Redesigning an antibody Fv against a Chlamydiota receiver-domain protein, mutant by mutant

The target is the cyclic-phosphate processing Receiver domain-containing protein from a Chlamydiota bacterium.

Target sequence: MRVLFLDDSTERIERAYEHFDNDDLVVAVSAPSAINELSKGAFDLVMLDHDLGGETWVESDREDCGMEVVRWIVRNLPKIGRVVVHSWNTVAAPVMVEELMKAGYDARYEFFNG

Starting antibody, heavy then light variable domain, each numbered sequentially from its first residue: VH: QVQLQESGPGLVKPSETLSLTCTVSGGSISIGYDLWGWIRQPPGKGLEWIGSILASGVTNYNPSLKSRVTISVDTSKNQFSLKMNSMTAADTAVYYCARIPVGGLEVELLERRGDKYYWGQGTLVTVSS VL: QSALTQPPSVSGAPGQRVAISCTGSSANVGKRNYVHWYQQLPRTAPKLLIYGNDKRPSGVPDRFSGSQSGTSASLVITGLQPEDEADYFCQSLDDFEYAIVFGTGTKVTVL

The two are predicted to dock like this:
């Protein structure tokens, strides 16, 4: 699979490399870099965190959060097989999933633990 | 005014399955950002998180217990449940259900709606033949 | 499962200040993850005392305060009272295990 993994946690990124060791894994540590990768080509799986930029409680209206990637996806409709939101932000994550589903994506909320 | 109450057997034989239910009263389990969890405490020892569930059914488990734990939710009964297979004497503990804080905002939202984080009173589960 | 390290016990006389450390790693407290604190009175369930590093739920006295720096968090009790004699636990997320972790617990004794 070709996988985009958006997270700025070194530890979760290490887990992602272990989990997806037989896949084409693309890691993005910011919303702008994830959007750049999505604009270049299709992904079979896109995994999104919400809280980025080294902050633990990020408002969804900021440009440096996972919700900004969702807003871009909804506007531009890139080719994505499945979206998984893997954030511990239990307020933002369901909203991200709902917006993606409204746009026609196969999206779900899952905690990432391998 | 939310109250949580554990129910289930207090005695389980080795190798058998523990089944506990947490009943939530005075509030709703259906709020999508509330995280509901099971925590255990062996007598005289510390707290160990077993796993958690959201009203949507999304679960997460302690990696050391994951192979033998299942947590489920029944929003129509305002309940969530724990099953733990292959019990041994090392699993003897007080088992708590709780609403667990994770970030800051969901706690603030909970307080603004006039709610609090409560734990159940706990139920002692002894594993003995 | 990883545990957050706390001193096994601390003590103080009534009116004194005590501090309880909660030491983690770069995977938990040393990340962006919040630290929460619980008070467990004898033979009772834990009660949320501090959330989000430094915030008090309604009904918790202002003599309880929390802070976080580096890989450690701290709970401070000022004006120590006899009813503060309890066990105290910290809680955080562990990013590597993708799990909730608790501290080892600290017994506070009021002399």
């Amino acid at each position: 699979m070709r996988v985009l993994f958006l997270d700025d946690s070194t530890e979760r990124i290490e887990r992602a490399y272990e989990h997806f060791d037989n896949d084409d894994l693309v890691v993005a540590v910011s919303a702008p870099s994830a959007i750049n990768e999505l604009s270049k080509g299709a992904f079979d799986l896109v995994m999104l965190d919400h809280d980025l930029g080294g902050e633990t409680w990020v408002e969804s209206d900021r440009e440096d959060c996972g919700m900004e990637v969702v807003r871009w996806i909804v506007r531009n409709l890139p080719k994505i097989g499945r979206v998984v939101v893997h954030s511990w932000n239990t307020v933002a994550a369901p909203v991200m999933v709902e917006e993606l589903m409204k746009a026609g994506y196969d999206a779900r909320y899952e905690f990432f633990n391998g | 005014q939310v109250q949580l109450q554990e129910s289930g057997p207090g005695l389980v034989k080795p190798s058998e399955t523990l089944s506990l239910t947490c009943t939530v009263s005075g509030g709703s389990i259906s709020i999508g950002y509330d995280l509901w969890g099971w925590i255990r405490q062996p007598p005289g020892k510390g707290l160990e998180w077993i796993g958690s569930i959201l009203a949507s059914g999304v679960t997460n488990y302690n990696p050391s217990l994951k192979s033998r734990v299942t947590i489920s939710v029944d929003t129509s009964k305002n309940q969530f449940s724990l099953k733990m297979n292959s019990m041994t004497a090392a699993d003897t503990a007080v088992y708590y259900c709780a609403r667990i804080p994770v970030g800051g905002l969901e706690v603030e939202l909970l307080e603004r709606r006039g709610d609090k984080y409560y734990w159940g009173q706990g139920t002692l589960v002894t594993v003995s033949s | 499962q990883s545990a957050l390290t706390q001193p096994p016990s601390v003590s103080g006389a009534p009116g004194q200040r005590v501090a309880i450390s909660c030491t983690g790693s770069s995977a938990n407290v040393g990340k962006r993850n919040y630290v929460h604190w619980y008070q467990q009175l004898p033979r009772t369930a834990p009660k949320l005392l501090i959330y989000g590093n430094d915030k008090r739920p309604s009904g918790v006295p202002d003599r309880f305060s929390g802070s976080q720096s580096g890989t450690s968090a701290s709970l401070v009790i000022t004006g120590l009272q006899p009813e503060d004699e309890a066990d105290y636990f910290c809680q955080s997320l562990d990013d590597f295990e993708y799990a909730i972790v608790f501290g080892t617990g600290t017994k506070v004794t009021v002399l």

Every structure and every outcome below comes from a computer model, and no experiment has yet checked any of it.

One would expect the heavy-chain Y33S/N60Y/G104Y mutant, compared with the best design so far (here, the starting antibody), to bind the target far more weakly. In the starting model, heavy Tyr33 in CDR-H1 makes a backbone hydrogen bond to target Thr90 and rests against Thr90 and Val91. Heavy Asn60 in CDR-H2 lies against target Trp88 and Phe111 and hydrogen-bonds to Asn113, while Gly104 in CDR-H3 has only slight contact with Trp57. The model can't place the mutant reliably, so there are no new contacts to read. Serine is probably too small to replace the tyrosine ring, but the three substitutions can't be separated. The starting antibody stays in place.

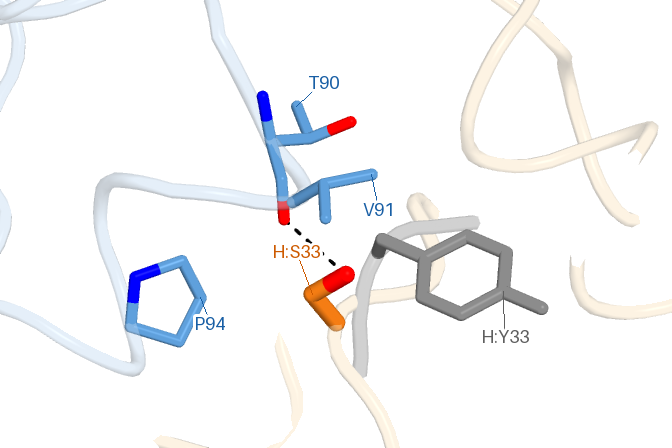
Close-up of heavy Y33S with target residues Thr90, Val91 and Pro94; the old side chain is gray, the new one orange and the target's residues blue. The close-ups each come from a single predicted structure, whose polar contacts are dashed; some don't hold up in repeat predictions, and the text doesn't count them.

In terms of binding the target, light-chain R32Y/L93N/Y98H presumably makes the binder far inferior to the best design so far. Light Arg32 in CDR-L1 sits against target Gly54 and makes a backbone hydrogen bond to Thr56. In CDR-L3, Leu93 covers Trp88, and Tyr98 lies against Arg12, Trp88, Phe112 and Asn113. Again the mutant has no trustworthy placement. Swapping leucine for polar asparagine beside a tryptophan plausibly costs hydrophobic contact, though the blame can't be assigned to any one substitution. Nothing is carried forward.

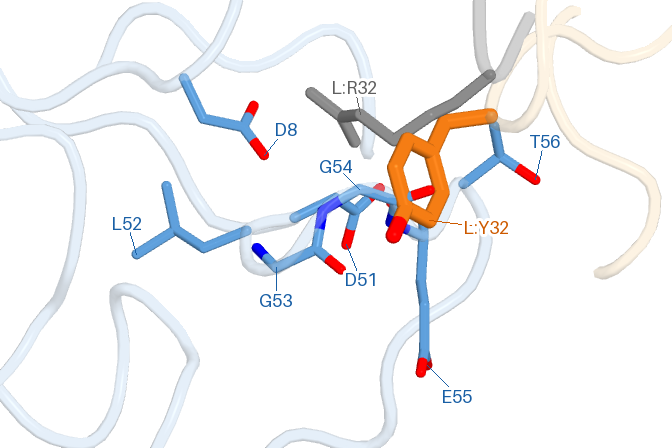
Close-up of light R32Y, laid onto the earlier design's pose, with target residues Asp8, Asp51, Leu52, Gly53, Gly54, Glu55 and Thr56.

The predicted effect of heavy N60R with light R32I on target engagement is a large reduction relative to the best design so far. Both positions have come up already: heavy Asn60 touches target Trp88, Phe111 and Asn113, and light Arg32 touches Gly54 and Thr56. The model doesn't settle on a dependable pose for this pair either. Isoleucine removes a positive charge from a neighborhood that includes target Asp8 and Asp51, which may hurt, but heavy N60R changes at the same time. Both substitutions are dropped.

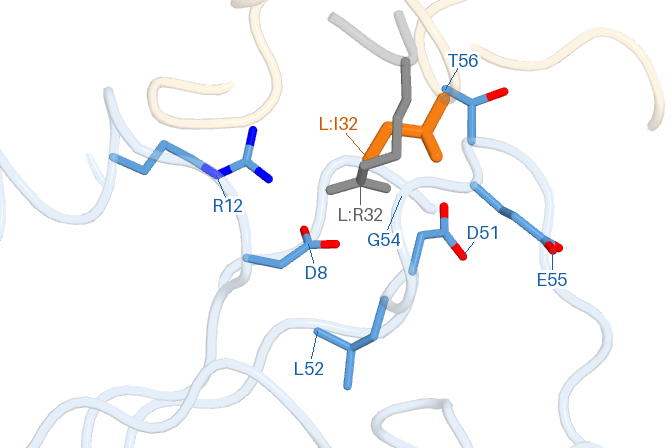
Close-up of light R32I, laid onto the earlier design's pose, with target residues Asp8, Arg12, Asp51, Leu52, Gly54, Glu55 and Thr56.

One would expect the heavy Y61S mutant, compared with the best design so far, to bind the target about as tightly. Tyr61 is in CDR-H2 and, in this model, only grazes target Asn113. Serine has no lasting contact with the target at all. The simplest inference is that the tyrosine contributes so little here that losing its bulk hardly matters. With no predicted gain, the substitution isn't kept.

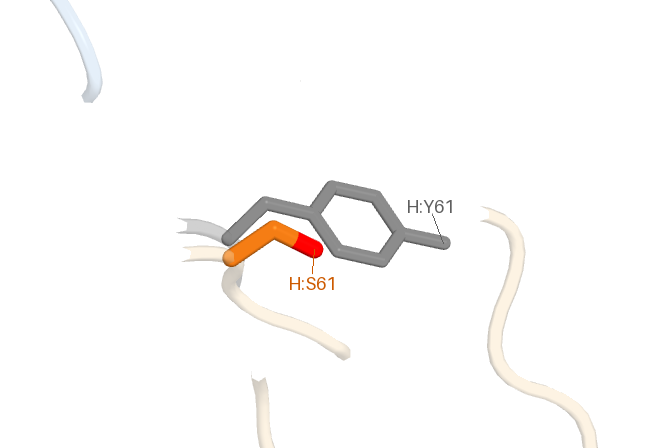
Close-up of heavy Y61S, with no target residue close enough to be drawn.

In terms of binding the target, heavy Y33F/L105A with light F96P presumably makes the binder far inferior to the best design so far. Heavy Tyr33 has its Thr90 and Val91 contacts, and heavy Leu105 in CDR-H3 also rests against Val91. Light Phe96 in CDR-L3 lies along target Glu11 and Arg15, with a backbone hydrogen bond to Arg15. The mutant's pose is too uncertain to interpret. Alanine and proline both offer less hydrophobic surface than the residues they replace, a likely part of the problem, but the mutant doesn't say which substitution matters most. The starting antibody remains the reference.

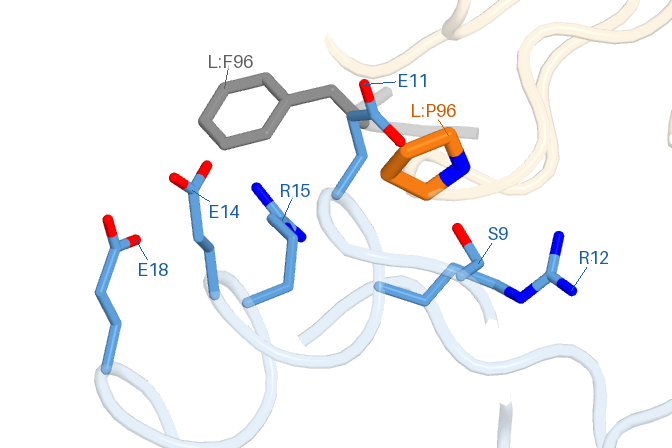
Close-up of light F96P, laid onto the earlier design's pose, with target residues Ser9, Glu11, Arg12, Glu14, Arg15 and Glu18.

The predicted effect of light Y98D on target engagement is a large improvement relative to the best design so far. Tyr98 lies against target Arg12, Trp88, Phe112 and Asn113 without a hydrogen bond. Asp98 still touches Trp88 and Phe112, and its side chain hydrogen-bonds to Trp88 and to the backbone of Phe112, while its own backbone bonds to Asn113. The heavy chain also closes in on Asn113: Tyr61 gains a backbone-to-backbone hydrogen bond, and Pro63 and Lys66 make contact. Light Lys31 loses its contact with Ser9. A small, acidic side chain seems to suit this polar spot better than a bulky ring. As a single substitution, Y98D earns the predicted gain by itself, and it becomes the new best design so far.

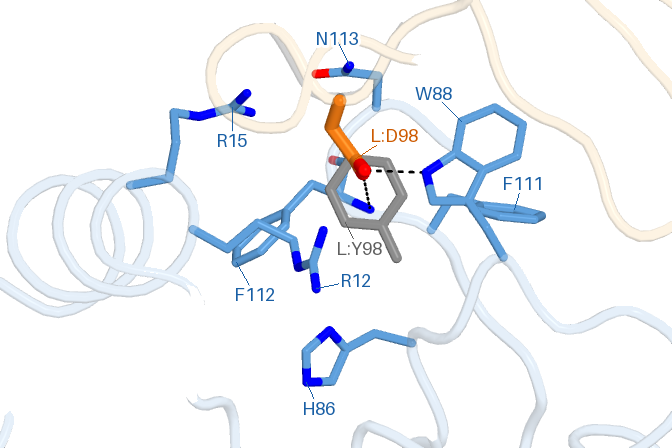
Close-up of light Y98D with target residues Arg12, Arg15, His86, Trp88, Phe111, Phe112 and Asn113.

One would expect the light N33Y mutant, compared with the best design so far, to bind the target about as tightly. Asn33 in CDR-L1 just reaches target Thr56. Tyrosine spreads to Ser9, Glu11 and Thr56, but each contact is slight. Extra size presumably buys little when it doesn't settle firmly against anything. Asn33 is retained.

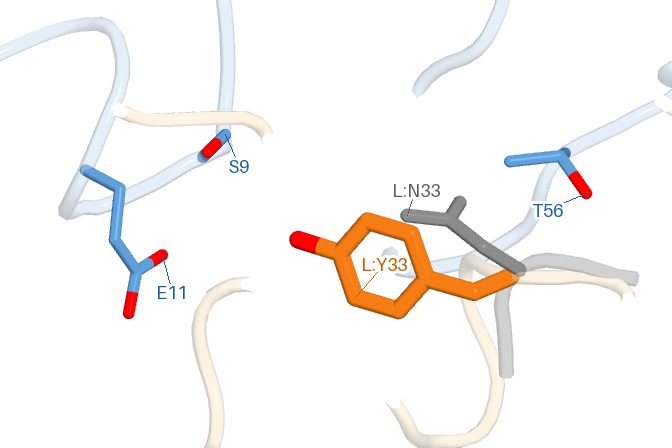
Close-up of light N33Y with target residues Ser9, Glu11 and Thr56.

In terms of binding the target, heavy L54Q presumably makes the binder far inferior to the best design so far. Leu54 in CDR-H2 rests against target Thr90 and Tyr109. Glutamine keeps the Tyr109 contact but loses Thr90, and gains no hydrogen bond in return. The likely reason is that a polar side chain replaces a hydrophobic one without finding a partner. This is a lone substitution, so the predicted loss belongs to it, and Leu54 stays.

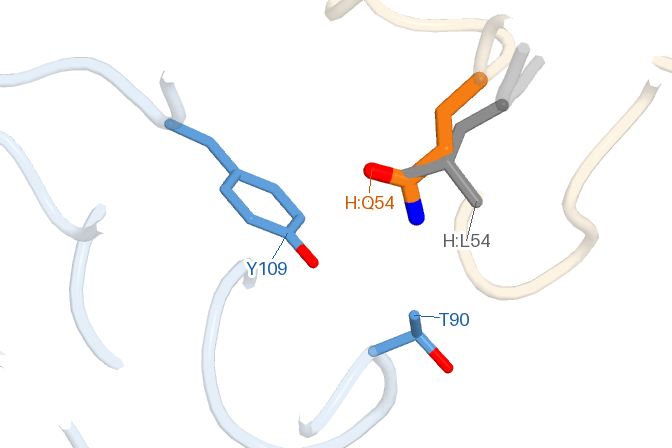
Close-up of heavy L54Q with target residues Thr90 and Tyr109.

The predicted effect of heavy Y33F with light R32H/D95Y on target engagement is a large reduction relative to the best design so far. Heavy Tyr33 still holds Thr90 and Val91, while light Arg32 now has only a slight contact with Thr56. Light Asp95 in CDR-L3 does more: it forms a salt bridge with target Arg12 and a hydrogen bond with Ser9, despite sitting near the similarly charged Glu11. The mutant can't be placed with confidence. Tyrosine can't supply the negative charge that pairs with Arg12, which may explain part of the loss, though three substitutions are mixed here. None is kept.

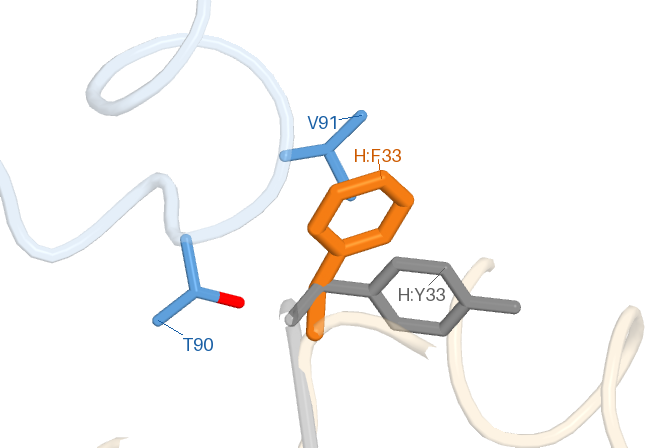
Close-up of heavy Y33F, laid onto the earlier design's pose, with target residues Thr90 and Val91.

One would expect the heavy Y61S with light F96W/E97D mutant, compared with the best design so far, to bind the target more weakly. Since Y98D, heavy Tyr61 has a backbone hydrogen bond with target Asn113, and Ser61 loses it. Light Trp96 keeps Phe96's contacts with Glu11 and Glu14 and its backbone bond to Arg15, and adds side-chain contact with Arg15. Light Glu97 makes backbone hydrogen bonds to Arg15 and Asn113; Asp97 keeps only the one to Asn113. Heavy Lys66 and light Asp98 gain hydrogen bonds to the Asn113 backbone, but heavy Pro63 and Lys66 no longer rest against that residue, and Asp98 leaves Phe112. The lost backbone bonds may outweigh the gains, but no single substitution can be blamed. The design is unchanged.

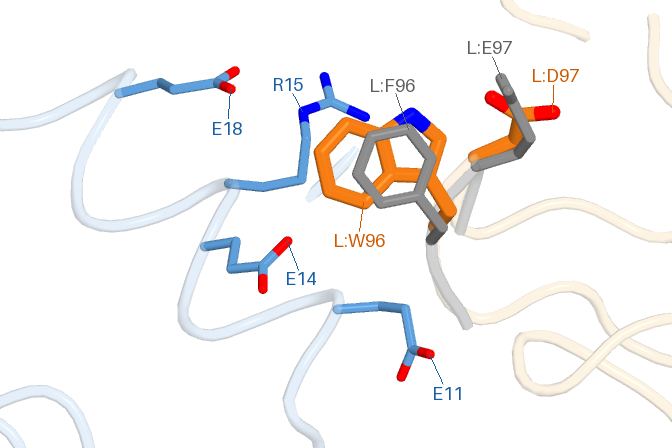
Close-up of light F96W and E97D with target residues Glu11, Glu14, Arg15 and Glu18.

In terms of binding the target, heavy L35F/L105E with light S26R presumably makes the binder superior to the best design so far. Heavy Leu35 in CDR-H1 only brushes target Trp88, whereas Phe35 sits firmly against Trp88 and Phe111. Heavy Glu105 keeps Leu105's contact with Val91 and adds Trp57. Light Arg26 in CDR-L1, like Ser26, has just a slight contact with Glu11. An aromatic ring beside two aromatic target residues is a plausible source of the gain, but the substitutions aren't tested separately. All three are carried forward.

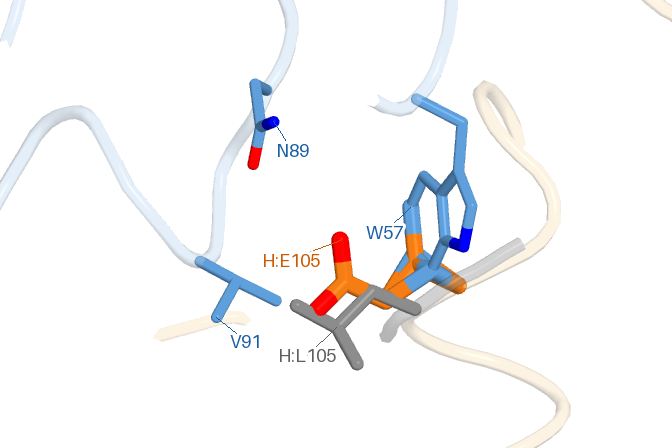
Close-up of heavy L105E with target residues Trp57, Asn89 and Val91.

The predicted effect of heavy Y33T/E105H with light D98R on target engagement is a large reduction relative to the best design so far. This mutant disturbs heavy Tyr33 at Thr90 and Val91, heavy Glu105 at Trp57 and Val91, and light Asp98 with its hydrogen bonds to Trp88, Phe112 and Asn113. No reliable pose comes back. Arginine at light 98 puts a positive charge near target Arg12, where repulsion is likely, though the other two substitutions may contribute. All three are discarded.

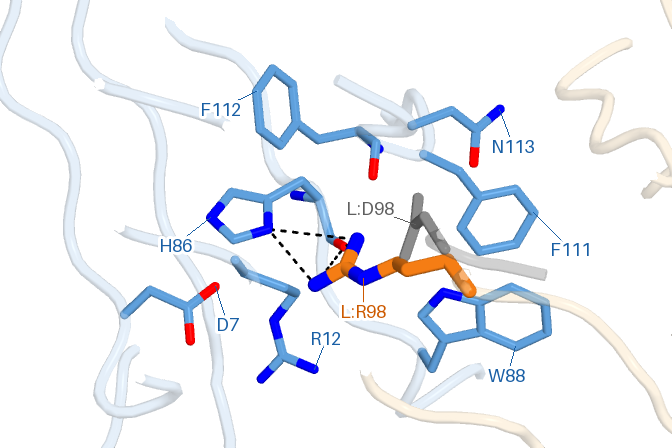
Close-up of light D98R with target residues Asp7, Arg12, His86, Trp88, Phe111, Phe112 and Asn113.

One would expect the heavy Y33F with light E97S/D98V mutant, compared with the best design so far, to bind the target far more weakly. Here the pose is readable, and heavy Phe33 keeps every contact listed for Tyr33. Light Ser97 loses the backbone hydrogen bonds to Arg15 and Asn113. Val98 touches Trp88, Phe112 and Asn113 but has none of Asp98's hydrogen bonds. Heavy Tyr61 and Pro63 also let go of Asn113, and Tyr61 leaves Gly114; a heavy Asn60 bond to Asn113 and a light Arg32 contact with Asp8 don't appear to compensate. Valine's side chain can't hydrogen-bond, so the light-chain changes look the likelier cause, without proof. The previous design stands.

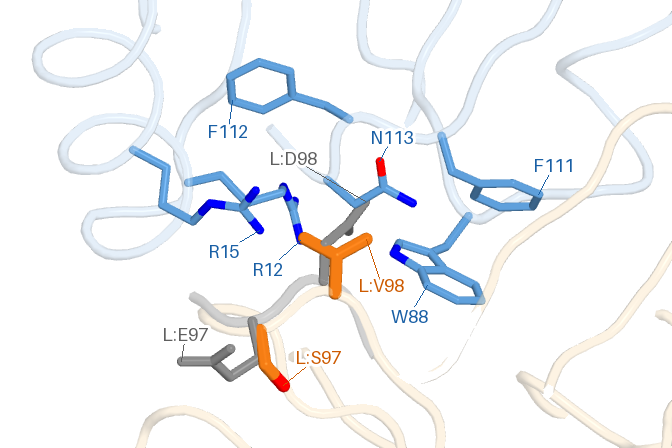
Close-up of light D98V and E97S with target residues Arg12, Arg15, Trp88, Phe111, Phe112 and Asn113.

In terms of binding the target, heavy E105Y/E106Q with light K31R presumably makes the binder inferior to the best design so far. Heavy Tyr105 keeps Glu105's contacts with Trp57 and Val91. Heavy Gln106 turns slight contacts into a firm one with Trp57 and a hydrogen bond to Thr90. Light Lys31 gives up its salt bridge with Glu11; Arg31 pairs with Asp8 and bonds to Ser9 instead, but comes close to target Arg12. That crowding of positive charges might cost something, yet the contacts as a whole don't clearly explain the result. None of the three is adopted.

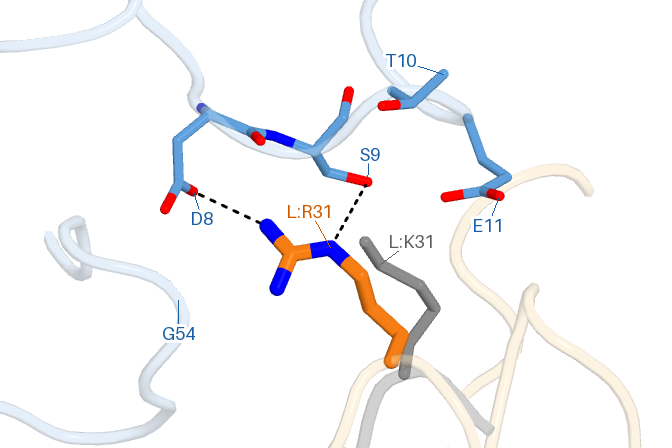
Close-up of light K31R with target residues Asp8, Ser9, Thr10, Glu11 and Gly54.

The predicted effect of heavy G32A/V102T/E106Q on target engagement is an improvement relative to the best design so far. The contacts hardly move. Ala32 in CDR-H1 grazes Thr90 as Gly32 does, Thr102 in CDR-H3 covers Trp88 as Val102 does, and Gln106 keeps a slight touch on Thr90 while losing the one on Trp57. The gain isn't explained by these contacts. E106Q also appears in the preceding, weaker-ranked mutant, so its value may depend on its company. All three substitutions join the new best design so far.

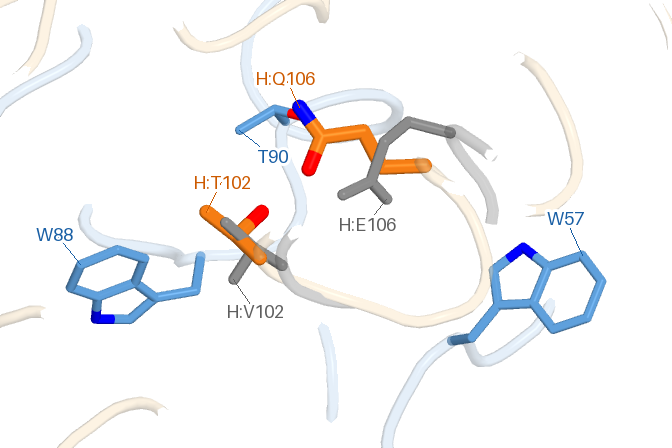
Close-up of heavy V102T and E106Q with target residues Trp57, Trp88 and Thr90.

One would expect the heavy G103K with light I100V mutant, compared with the best design so far, to bind the target more tightly. Heavy Gly103 in CDR-H3 has no lasting contact. Lys103 lies against target Thr56, Trp88 and Asn89, its side chain hydrogen-bonds to the Thr56 backbone, and its backbone bonds with that of Trp88. Light Val100 holds Trp88 just as Ile100 does. Nearby, light Lys31 gains a backbone bond to Thr56 and Tyr34 touches the same residue, while heavy Tyr61 leaves Gly114. The long lysine side chain probably supplies reach that glycine lacks, though the pair isn't split. Both are carried forward.

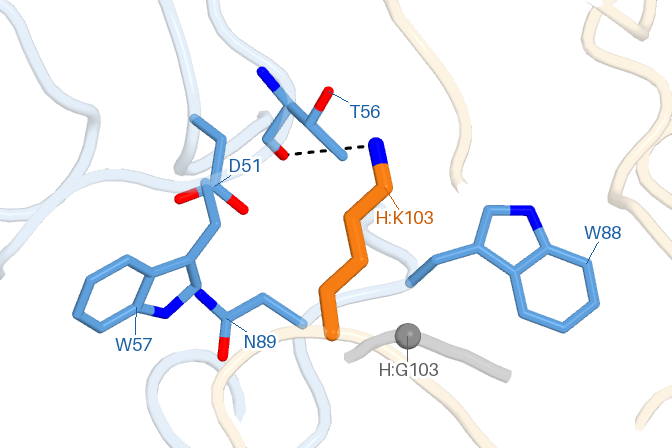
Close-up of heavy G103K with target residues Asp51, Thr56, Trp57, Trp88 and Asn89.

In terms of binding the target, heavy G104A with light R26S/D98Y presumably makes the binder far inferior to the best design so far. Ala104 loses Gly104's slight contacts with Trp57, Asn89 and Val91. Light Arg26 now has a salt bridge with Glu11, which Ser26 reduces to a hydrogen bond. Asp98 has a salt bridge with Arg12 and hydrogen bonds to His86, Trp88, Phe112 and Asn113; Tyr98 keeps only the one to His86, despite lying against Arg12, Trp88, Phe112 and Asn113. Heavy Pro63 and Lys66 also leave Asn113, and light Lys31 loses its Thr56 bond. New contacts from heavy Lys103 to Trp57 and light Asp95 to Arg12 don't seem to make up for this. Removing charges that pair with the target is the likely cost, shared in some unknown way among the substitutions. All three are rejected.

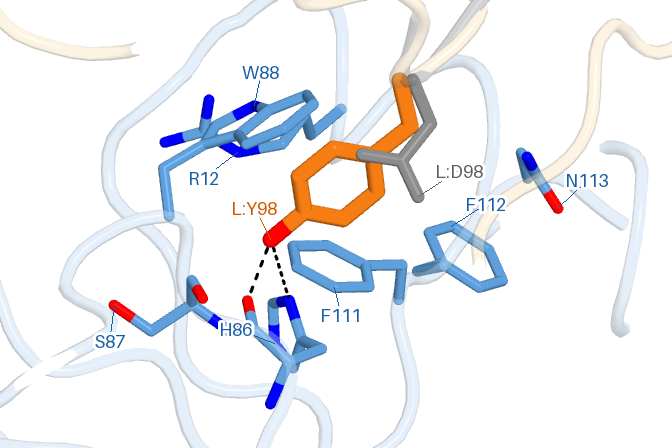
Close-up of light D98Y with target residues Arg12, His86, Ser87, Trp88, Phe111, Phe112 and Asn113.

The overall best is therefore the design carrying heavy G32A/L35F/V102T/G103K/L105E/E106Q and light S26R/Y98D/I100V, predicted to bind far better than the starting antibody, with a confidently modelled interface.

Final design, heavy then light: VH: QVQLQESGPGLVKPSETLSLTCTVSGGSISIAYDFWGWIRQPPGKGLEWIGSILASGVTNYNPSLKSRVTISVDTSKNQFSLKMNSMTAADTAVYYCARIPTKGEQVELLERRGDKYYWGQGTLVTVSS VL: QSALTQPPSVSGAPGQRVAISCTGSRANVGKRNYVHWYQQLPRTAPKLLIYGNDKRPSGVPDRFSGSQSGTSASLVITGLQPEDEADYFCQSLDDFEDAVVFGTGTKVTVL

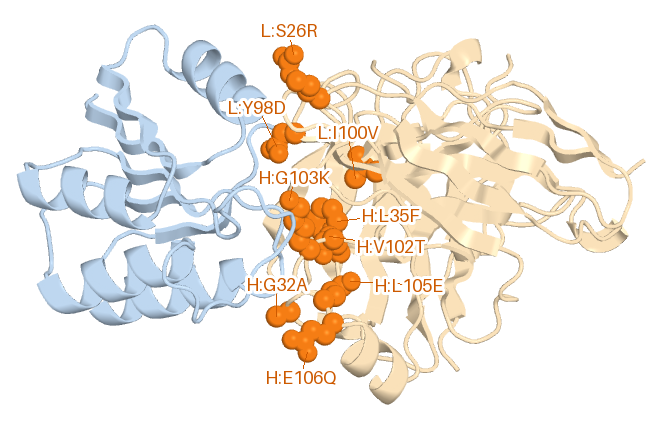
The whole final complex, target pale blue and binder pale orange, with the side chains that differ from the start as orange spheres.

What does this target want from a binder? The predictions favor a small acidic residue at light 98, beside target Arg12, His86, Trp88 and Phe112. Asp's advantage over Tyr is isolated there; His, Arg and Val appear only in losing groups. They also favor a hydrophobic residue at heavy 54, against Thr90 and Tyr109, where Gln alone is costly.

Other lessons are less certain because substitutions came together. Keep Tyr at heavy 33, Arg at light 32 (modelled in the final design with salt bridges to Asp7, Asp8 and Asp49), Asp at light 95 near Arg12, and an aromatic at light 96, where Phe is the safest choice. Phe at heavy 35, Lys at heavy 103 and Arg at light 26, facing Glu11, all arrive in improved mutants. Heavy 61 and light 33 look tolerant when changed alone, although heavy 61 was tested alone only before its Asn113 bond formed.

Avoid positive charge or bulk at light 98, polar swaps at heavy 54, and changes that sacrifice light Glu97's backbone bonds to Arg15 and Asn113.